How does a small protein hold on to a surface where oily side chains lie right beside charged ones? That was the problem posed by this site on the mannitol-specific phosphotransferase enzyme IIA component from Bacillota. Its helices and loops mixed leucines and isoleucines, which favor burial, with acids and amides, which need water or a polar partner. The binder was a nanobody. Every structure here was modeled, so take each effect on binding as a prediction, not a measurement.

The target was: MNISNECTYFNLDSMQKMEAIKLAGEKLLENGFIEEAYIQSMLDKEKTDLTYIGNGIAIPHGLNDAKQYVKKSGIVLLHFPEGIDYDENKVFLMIGIAGKDDDHLEILQDIAIKLSEMDFVNSLLSSETKEEFITLFNS

The starting nanobody was: QVQLQESGGGLVQAGGSLRLSCAASGSTIRRALAGWYRQAPGKQREFVAISDSDDTKYAGSVKGRFTISRDNAKNTVYLQMNSLEPEDTAVYYCNVVTQQGVYWGQGTQVTVSA

Predicted starting complex, target first:
Amino acid sequence: MNISNECTYFNLDSMQKMEAIKLAGEKLLENGFIEEAYIQSMLDKEKTDLTYIGNGIAIPHGLNDAKQYVKKSGIVLLHFPEGIDYDENKVFLMIGIAGKDDDHLEILQDIAIKLSEMDFVNSLLSSETKEEFITLFNS
Amino acid sequence: QVQLQESGGGLVQAGGSLRLSCAASGSTIRRALAGWYRQAPGKQREFVAISDSDDTKYAGSVKGRFTISRDNAKNTVYLQMNSLEPEDTAVYYCNVVTQQGVYWGQGTQVTVSA
Repeated sequence: MNISNECTYFNLDSMQKMEAIKLAGEKLLENGFIEEAYIQSMLDKEKTDLTYIGNGIAIPHGLNDAKQYVKKSGIVLLHFPEGIDYDENKVFLMIGIAGKDDDHLEILQDIAIKLSEMDFVNSLLSSETKEEFITLFNS
Repeated sequence: QVQLQESGGGLVQAGGSLRLSCAASGSTIRRALAGWYRQAPGKQREFVAISDSDDTKYAGSVKGRFTISRDNAKNTVYLQMNSLEPEDTAVYYCNVVTQQGVYWGQGTQVTVSA
């Protein structure tokens, strides 16, 4: 999964967990991936399990029954250099995910596997510019 | 710590079947993203199948022949492999994404002879 400059939000100030998830949803909406109703589903999903996946990474996405509100598959990437409190963890990279039809499974898996190696994540977080970050993420 | 243990691999003739198991400990798989990958000698690891609680997706080369399933009570993910071909020969790896992180099993060898 490749990301674009328009879908990358680099060097964001820290904020509350639920504010960050809502921001990810708003950016998915602004980039044409979802209808507004998907954002509430992302917030509802966070009340269950499986948005934090280790290594300072969160992958907020909607409930499976909200797929009808996805217009096209895509991701947005939010970089928090100082981290945000995410329950008992700290998140430095939040990836909002919208998958049309069955695409969400493949997108979730690809991202989780790509970011499972701590050395790679540390390299991403050490990026000094948005261009460096995007180039490394797409490598 | 989450640990995954694959089993069920072996040698089978073309046209045969095998069922792989991936038993998880240290975390529940109930809401986990779980899948199977494989790596043939000299090739990169490739996607085979993935599921969450509601949906599944398969690689085109295995669709219709392989079925991923899970048994939450046994905390185990399965891959039923039917109509096996020599090209299915590989080490098969279980992958599970949980709230604790992303985990891989050690792999189980599947060898399909002509």

I number residues sequentially along each chain, not by an antibody scheme. Each step made one or two swaps in the best binder so far, the incumbent.

The first step paired S51→I in CDR2 with G101→S in CDR3. The serine had only grazed the target's L105, and the glycine its I53. The predicted affinity went down. No reliable pose emerged, so contacts could not explain the loss, and the starting design stayed.

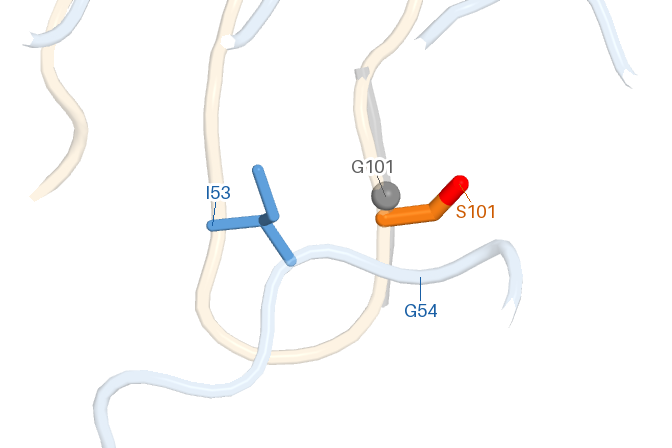
The binder's G101→S near target I53 and G54, with the old side chain gray, the new one orange and target residues blue. Each close-up shows one of several predicted models, with close polar atoms joined by dashes; the text follows the consensus of the predictions, so the two can differ.

Next came S53→T in CDR2 and V102→I in CDR3. S53 had no steady partner, while V102 rested on the target's helix at A112 and S116. In the prediction, the change seemed to hurt. The variant could not be placed with confidence. Perhaps isoleucine was too bulky against the helix, but either swap could have been responsible.

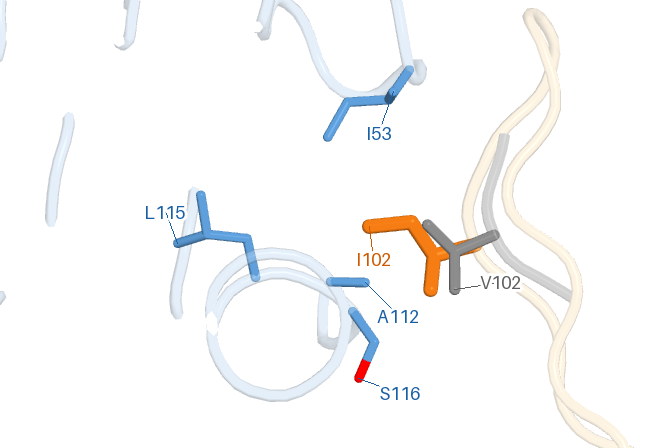
V102→I beside target I53, A112, L115 and S116.

Then D55→N in CDR2 was combined with G101→L. D55 had formed a salt bridge with the target's K67 and lain against its H104 and L105, close to the like charge of its D102; G101 had brushed target I53. It would seem that the pair left predicted affinity far lower. No trustworthy pose came out. Losing the salt bridge or crowding CDR3 might each have contributed.

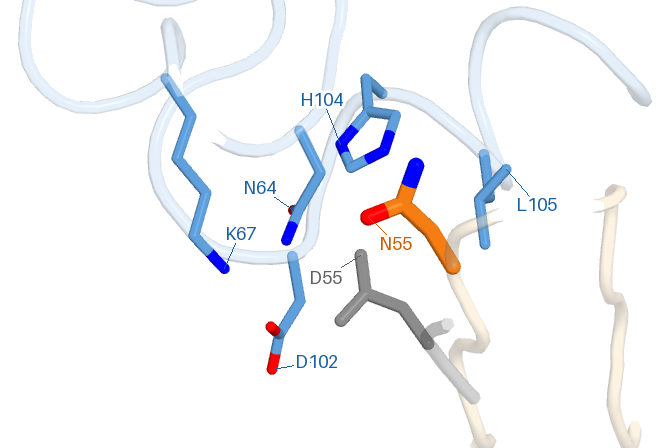
D55→N among target N64, K67, D102, H104 and L105.

The following step brought in D52→M in CDR2 and V97→M in CDR3. D52 had hydrogen-bonded to target N64 and touched L105, while V97 sat on target I53 and A112. My guess from the modeling was that binding was about unchanged. The pose shifted, however: M52 now met target Q109 and I113, and M97 met target I53, L108 and A112. This looked like an alternative fit with no advantage, and it was not kept.

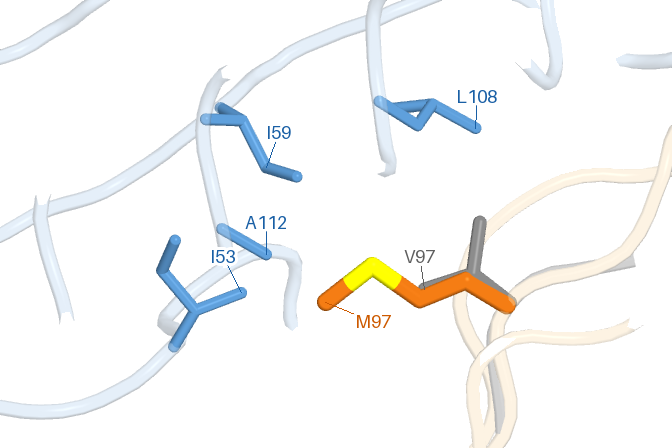
V97→M near target I53, I59, L108 and A112, with the old binder laid onto the new pose.

In CDR1, L33→M replaced a leucine that leaned on the target's L108 and Q109. With this swap, the binder was expected to bind about as tightly. Methionine kept both partners, so one greasy side chain apparently stood in for another of similar size. The incumbent remained.

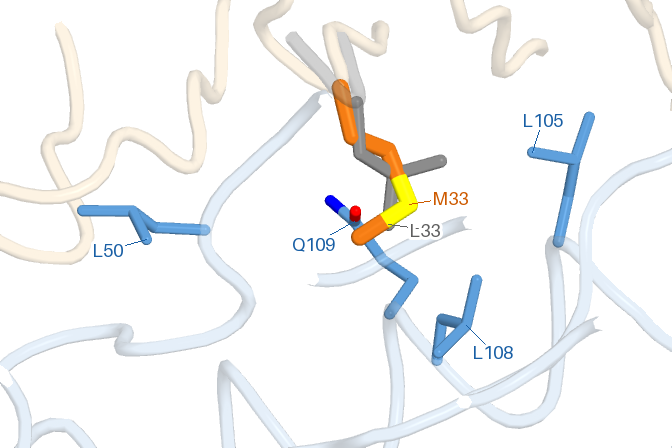
L33→M facing target L50, L105, L108 and Q109.

That same leucine, on target L108 and Q109, next underwent L33→Y, along with T56→V at a CDR2 position that skimmed target D102 and L105. The predicted affinity came out roughly flat. Y33 hydrogen-bonded to target H61 and lay against L105 and L108, while V56 stayed marginal. The binder's framework Y37 lost its hydrogen bond to target Q109, so one bond may simply have been traded for another. Neither swap was kept.

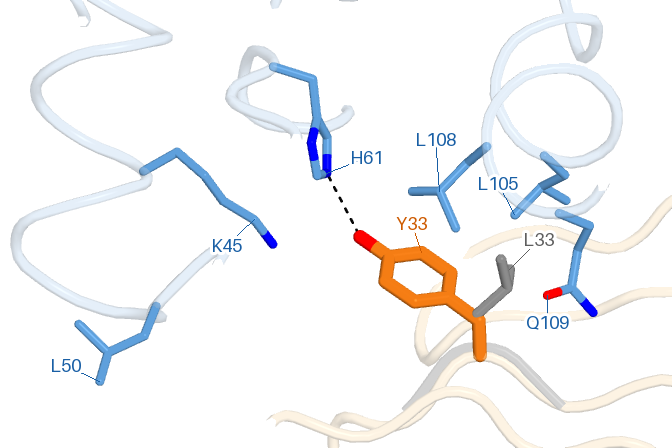
L33→Y with target H61, L105, L108 and Q109.

S51→L then changed only the serine that had grazed target L105. The swap seemed to do next to nothing for predicted binding. L51 found no steady partner; elsewhere, the binder's I50 reached target E106, and its Y37 lost the bond to target Q109. Position 51 probably contributed little directly, and serine stayed.

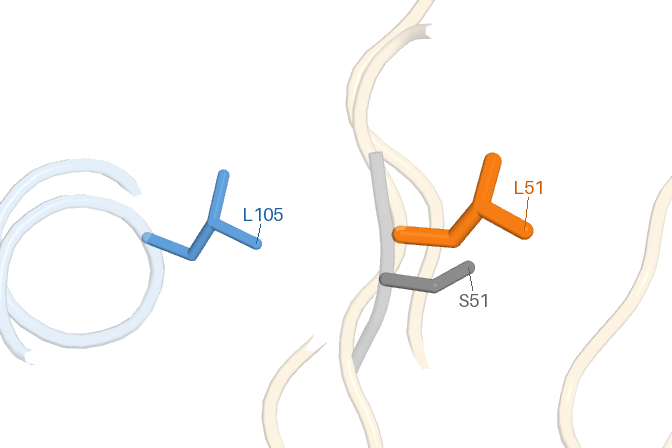
S51→L near target L105.

Two CDR3 swaps followed, N95→R and G101→N. N95 had lightly touched the target's Q109 and I113, and G101 its I53. It would seem that these left modeled affinity much lower. There was no dependable pose to inspect. A long, charged arginine may have suited the neighborhood of target I113 poorly, though the glycine had gone too.

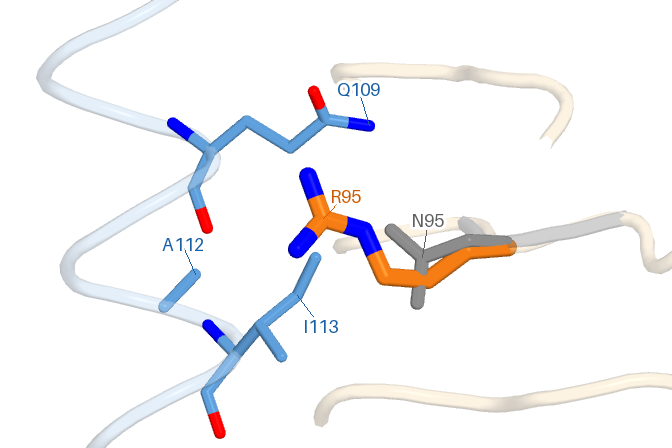
N95→R near target Q109, A112 and I113, with the variant laid onto the earlier design's pose.

Next were I50→V in CDR2 and V102→T. I50 had pressed on target L105 and Q109, and V102 on target A112 and S116. My guess, going by the prediction, was that the pair strengthened binding. V50 kept both partners, while T102 hydrogen-bonded to the backbone of target A112 and touched I113 and S116. The binder's K57 also reached target L105. Threonine offers a hydroxyl within valine's shape, which plausibly suited this helix, although neither swap was tested alone. Both entered the new incumbent.

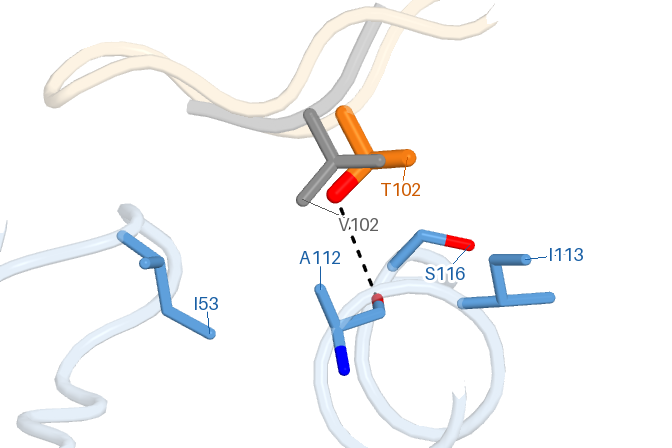
V102→T beside target I53, A112, I113 and S116.

On that background came T56→Y and T102→F. T56 had only skimmed target L105, whereas T102 held the backbone bond to target A112 and touched I113 and S116. With these swaps, the binder was expected to bind less tightly. Y56 remained peripheral, and F102 covered the same helix residues without the hydrogen bond. The binder's D55 gained a salt bridge to target K67, but its F47 and K57 came off target E106 and L105, respectively. The ring may have been too large, and the incumbent stood.

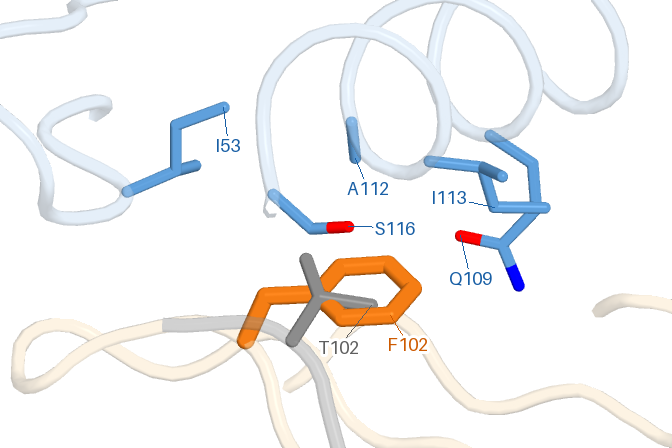
T102→F against target Q109, A112, I113 and S116.

L33→V was then tried with G101→S. The leucine had rested on target L108 and Q109, and the glycine had brushed target I53 and G54. The affinity prediction pointed sharply down. No pose was convincing. Valine may have been too short to reach where leucine, methionine and tyrosine had, but the glycine swap confounded that reading.

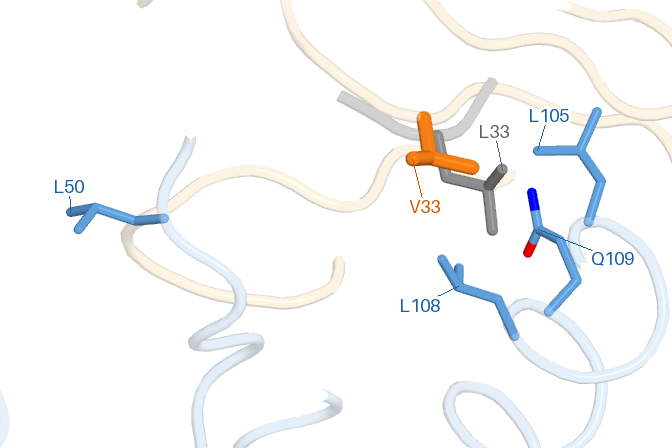
L33→V facing target L50, L105, L108 and Q109.

Another step replaced two glycines, through G35→R in CDR1 and G101→H. The first had just reached target Q109, the second target I53 and G54. The change seemed to hurt predicted binding badly. The binder had no reliable placement, and I suspected that one or both sites lacked room for a large side chain.

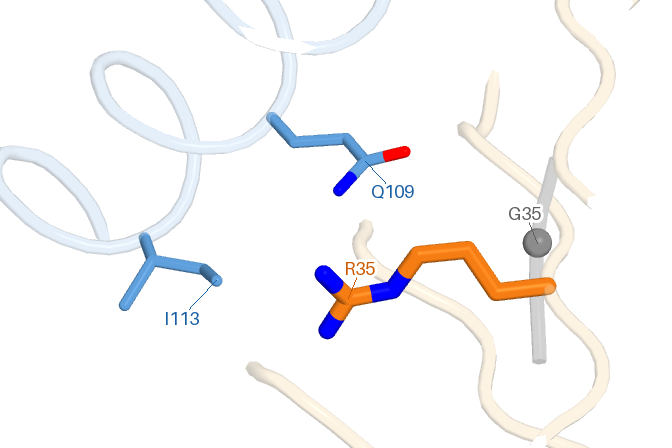
G35→R near target Q109 and I113.

D52→I came next, with G101→L. In this incumbent, D52 lay against target L105, and G101 still skirted target I53 and G54. It would seem that the two left computed affinity far lower. Without a credible pose, I could not separate the loss of a polar group in CDR2 from added bulk in CDR3.

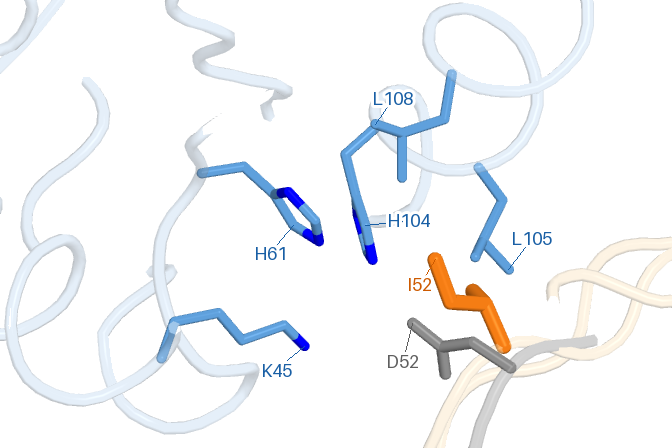
D52→I near target H61, H104, L105 and L108, with the variant laid onto the earlier design's pose.

K57→R altered a CDR2 lysine that lay along target D102 and L105 and formed a salt bridge with target D103. My guess from the models was that it weakened binding. Arginine still touched target D102 and bridged to both D103 and E106, while the binder's D55 lost a hydrogen bond to target N64. The contacts did not clearly explain the loss, though the broader charged group may have disturbed its neighbors. Lysine stayed.

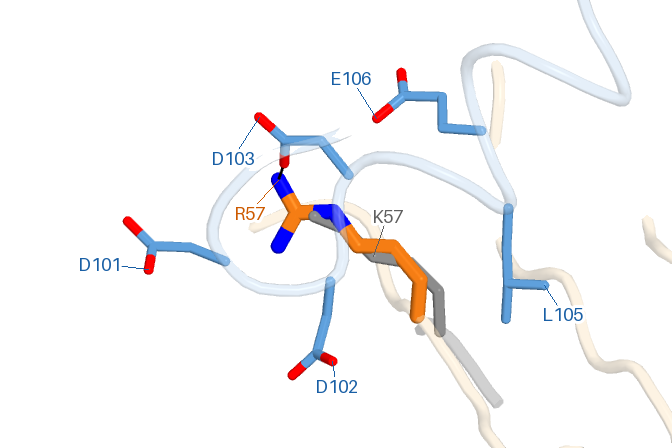
K57→R among target D101, D102, D103, L105 and E106.

Then D52→W was paired with G101→L, replacing the aspartate on target L105 and the glycine at the edge of target I53 and G54. With these, the binder was expected to bind much less tightly. No pose could be trusted. Tryptophan may have crowded the site, but every variant lacking G101 had lost a reliable pose, whatever its other swap. That suggested CDR3 needed glycine's small size or backbone freedom.

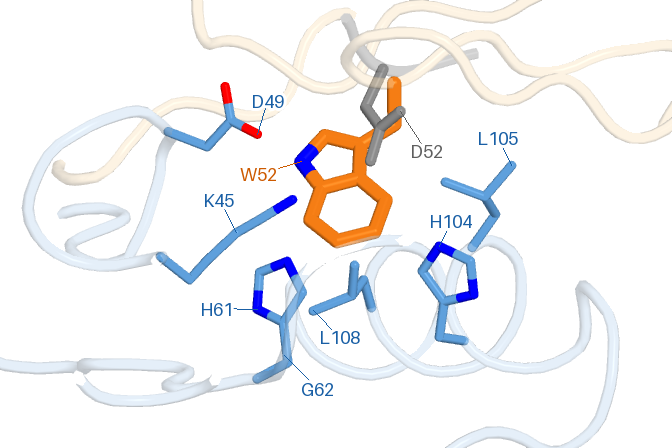
D52→W near target K45, H61, H104 and L105, with the variant laid onto the earlier design's pose.

S51→Y was next joined to Q99→N in CDR3. S51 had grazed target L105; Q99 had rested on target L50 and shared a backbone-to-backbone hydrogen bond with target G54. The predicted affinity fell. Y51 remained marginal, and N99 only brushed the target's L50, Y52, I53 and G54. The binder's D55 traded its bond to target N64 for a salt bridge to K67. The shorter amide may have loosened CDR3's hold on the target loop, and the pair was dropped.

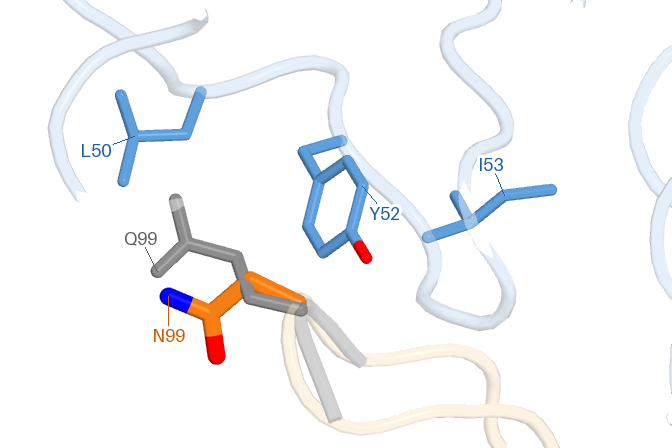
Q99→N beside target L50, Y52 and I53.

Then came R31→M in CDR1 and D55→M. R31 had hydrogen-bonded to the backbone of target T48 and touched D49. D55 had bonded to target N64 and lain against N64 and L105, near the negative charge of target D102. The change seemed to help predicted binding. M31 had no steady contact, while M55 settled against target N64, D102 and H104. The binder's D52 gained hydrogen bonds to target N64 and H104, and its D54 gained one to that same N64, although its K57 left target L105. Relief of charge repulsion was a plausible reason, but neither swap could claim the credit alone. Both were carried forward.

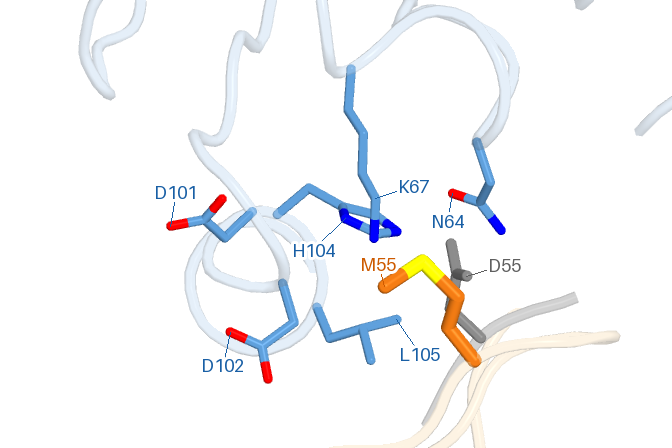
D55→M among target N64, K67, D102, H104 and L105.

N95→L changed an asparagine that by now sat against target I113. It would seem that the swap left predicted affinity higher. Leucine kept that partner, and the binder's framework F47 gained contact with target Q109, while its D52 lost the bond to target N64 and its T102 came off target I113. A hydrocarbon probably suited the isoleucine better than a polar or charged group, which is costly to take out of water. The swap was kept.

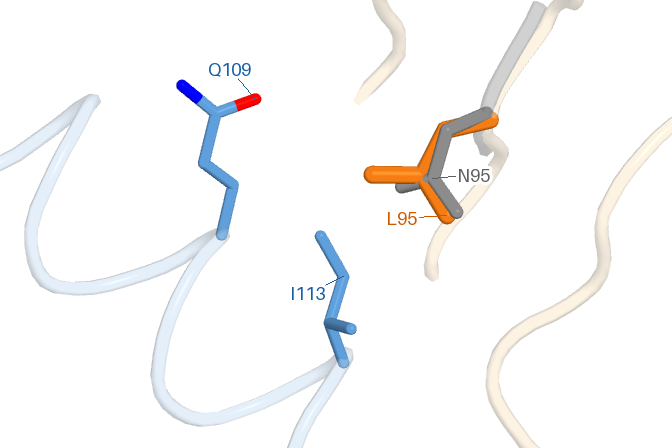
N95→L next to target Q109 and I113.

That incumbent was the best design overall, carrying R31→M, I50→V, D55→M, N95→L and V102→T. It was predicted to bind far better than the starting nanobody, with a confidently modeled interface.

Its sequence was: QVQLQESGGGLVQAGGSLRLSCAASGSTIRMALAGWYRQAPGKQREFVAVSDSDMTKYAGSVKGRFTISRDNAKNTVYLQMNSLEPEDTAVYYCLVVTQQGTYWGQGTQVTVSA

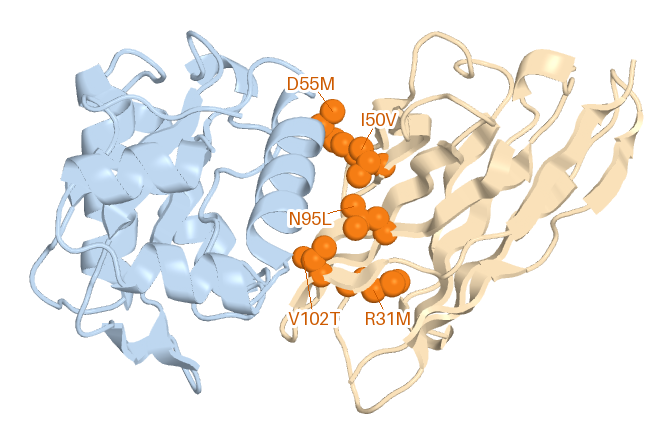
The whole final complex, with the target pale blue, the binder pale orange and the side chains that differ from the start as orange spheres.

So what did this target want from a binder? The predictions favored a mostly nonpolar cover for its helix from L105 to S116, supplied by the binder's L33, F47, V50, L95, V97 and W104, with Y37 hydrogen-bonding to target Q109. Leucine at binder position 95 was the one gain traced to a single swap, while position 33 also tolerated methionine or tyrosine. Small threonine was favored at binder position 102, in company with V50, although its backbone hydrogen bond was not evident in the final model.

Around the edges, the predictions favored the binder's K57 against target D102, D103 and E106, its D52 bonded to target H104, and an uncharged M55, introduced alongside M31, beside target D102. They also favored keeping the binder's Q99 on the target loop at L50 and G54.

They argued against arginine at binder position 57 and, less certainly because those swaps came in pairs, against arginine at 35 or 95, extra bulk at 102 and a shorter side chain at 99. The most persistent warning, though never tested alone, was against replacing the binder's G101, a residue that scarcely touched the target at all.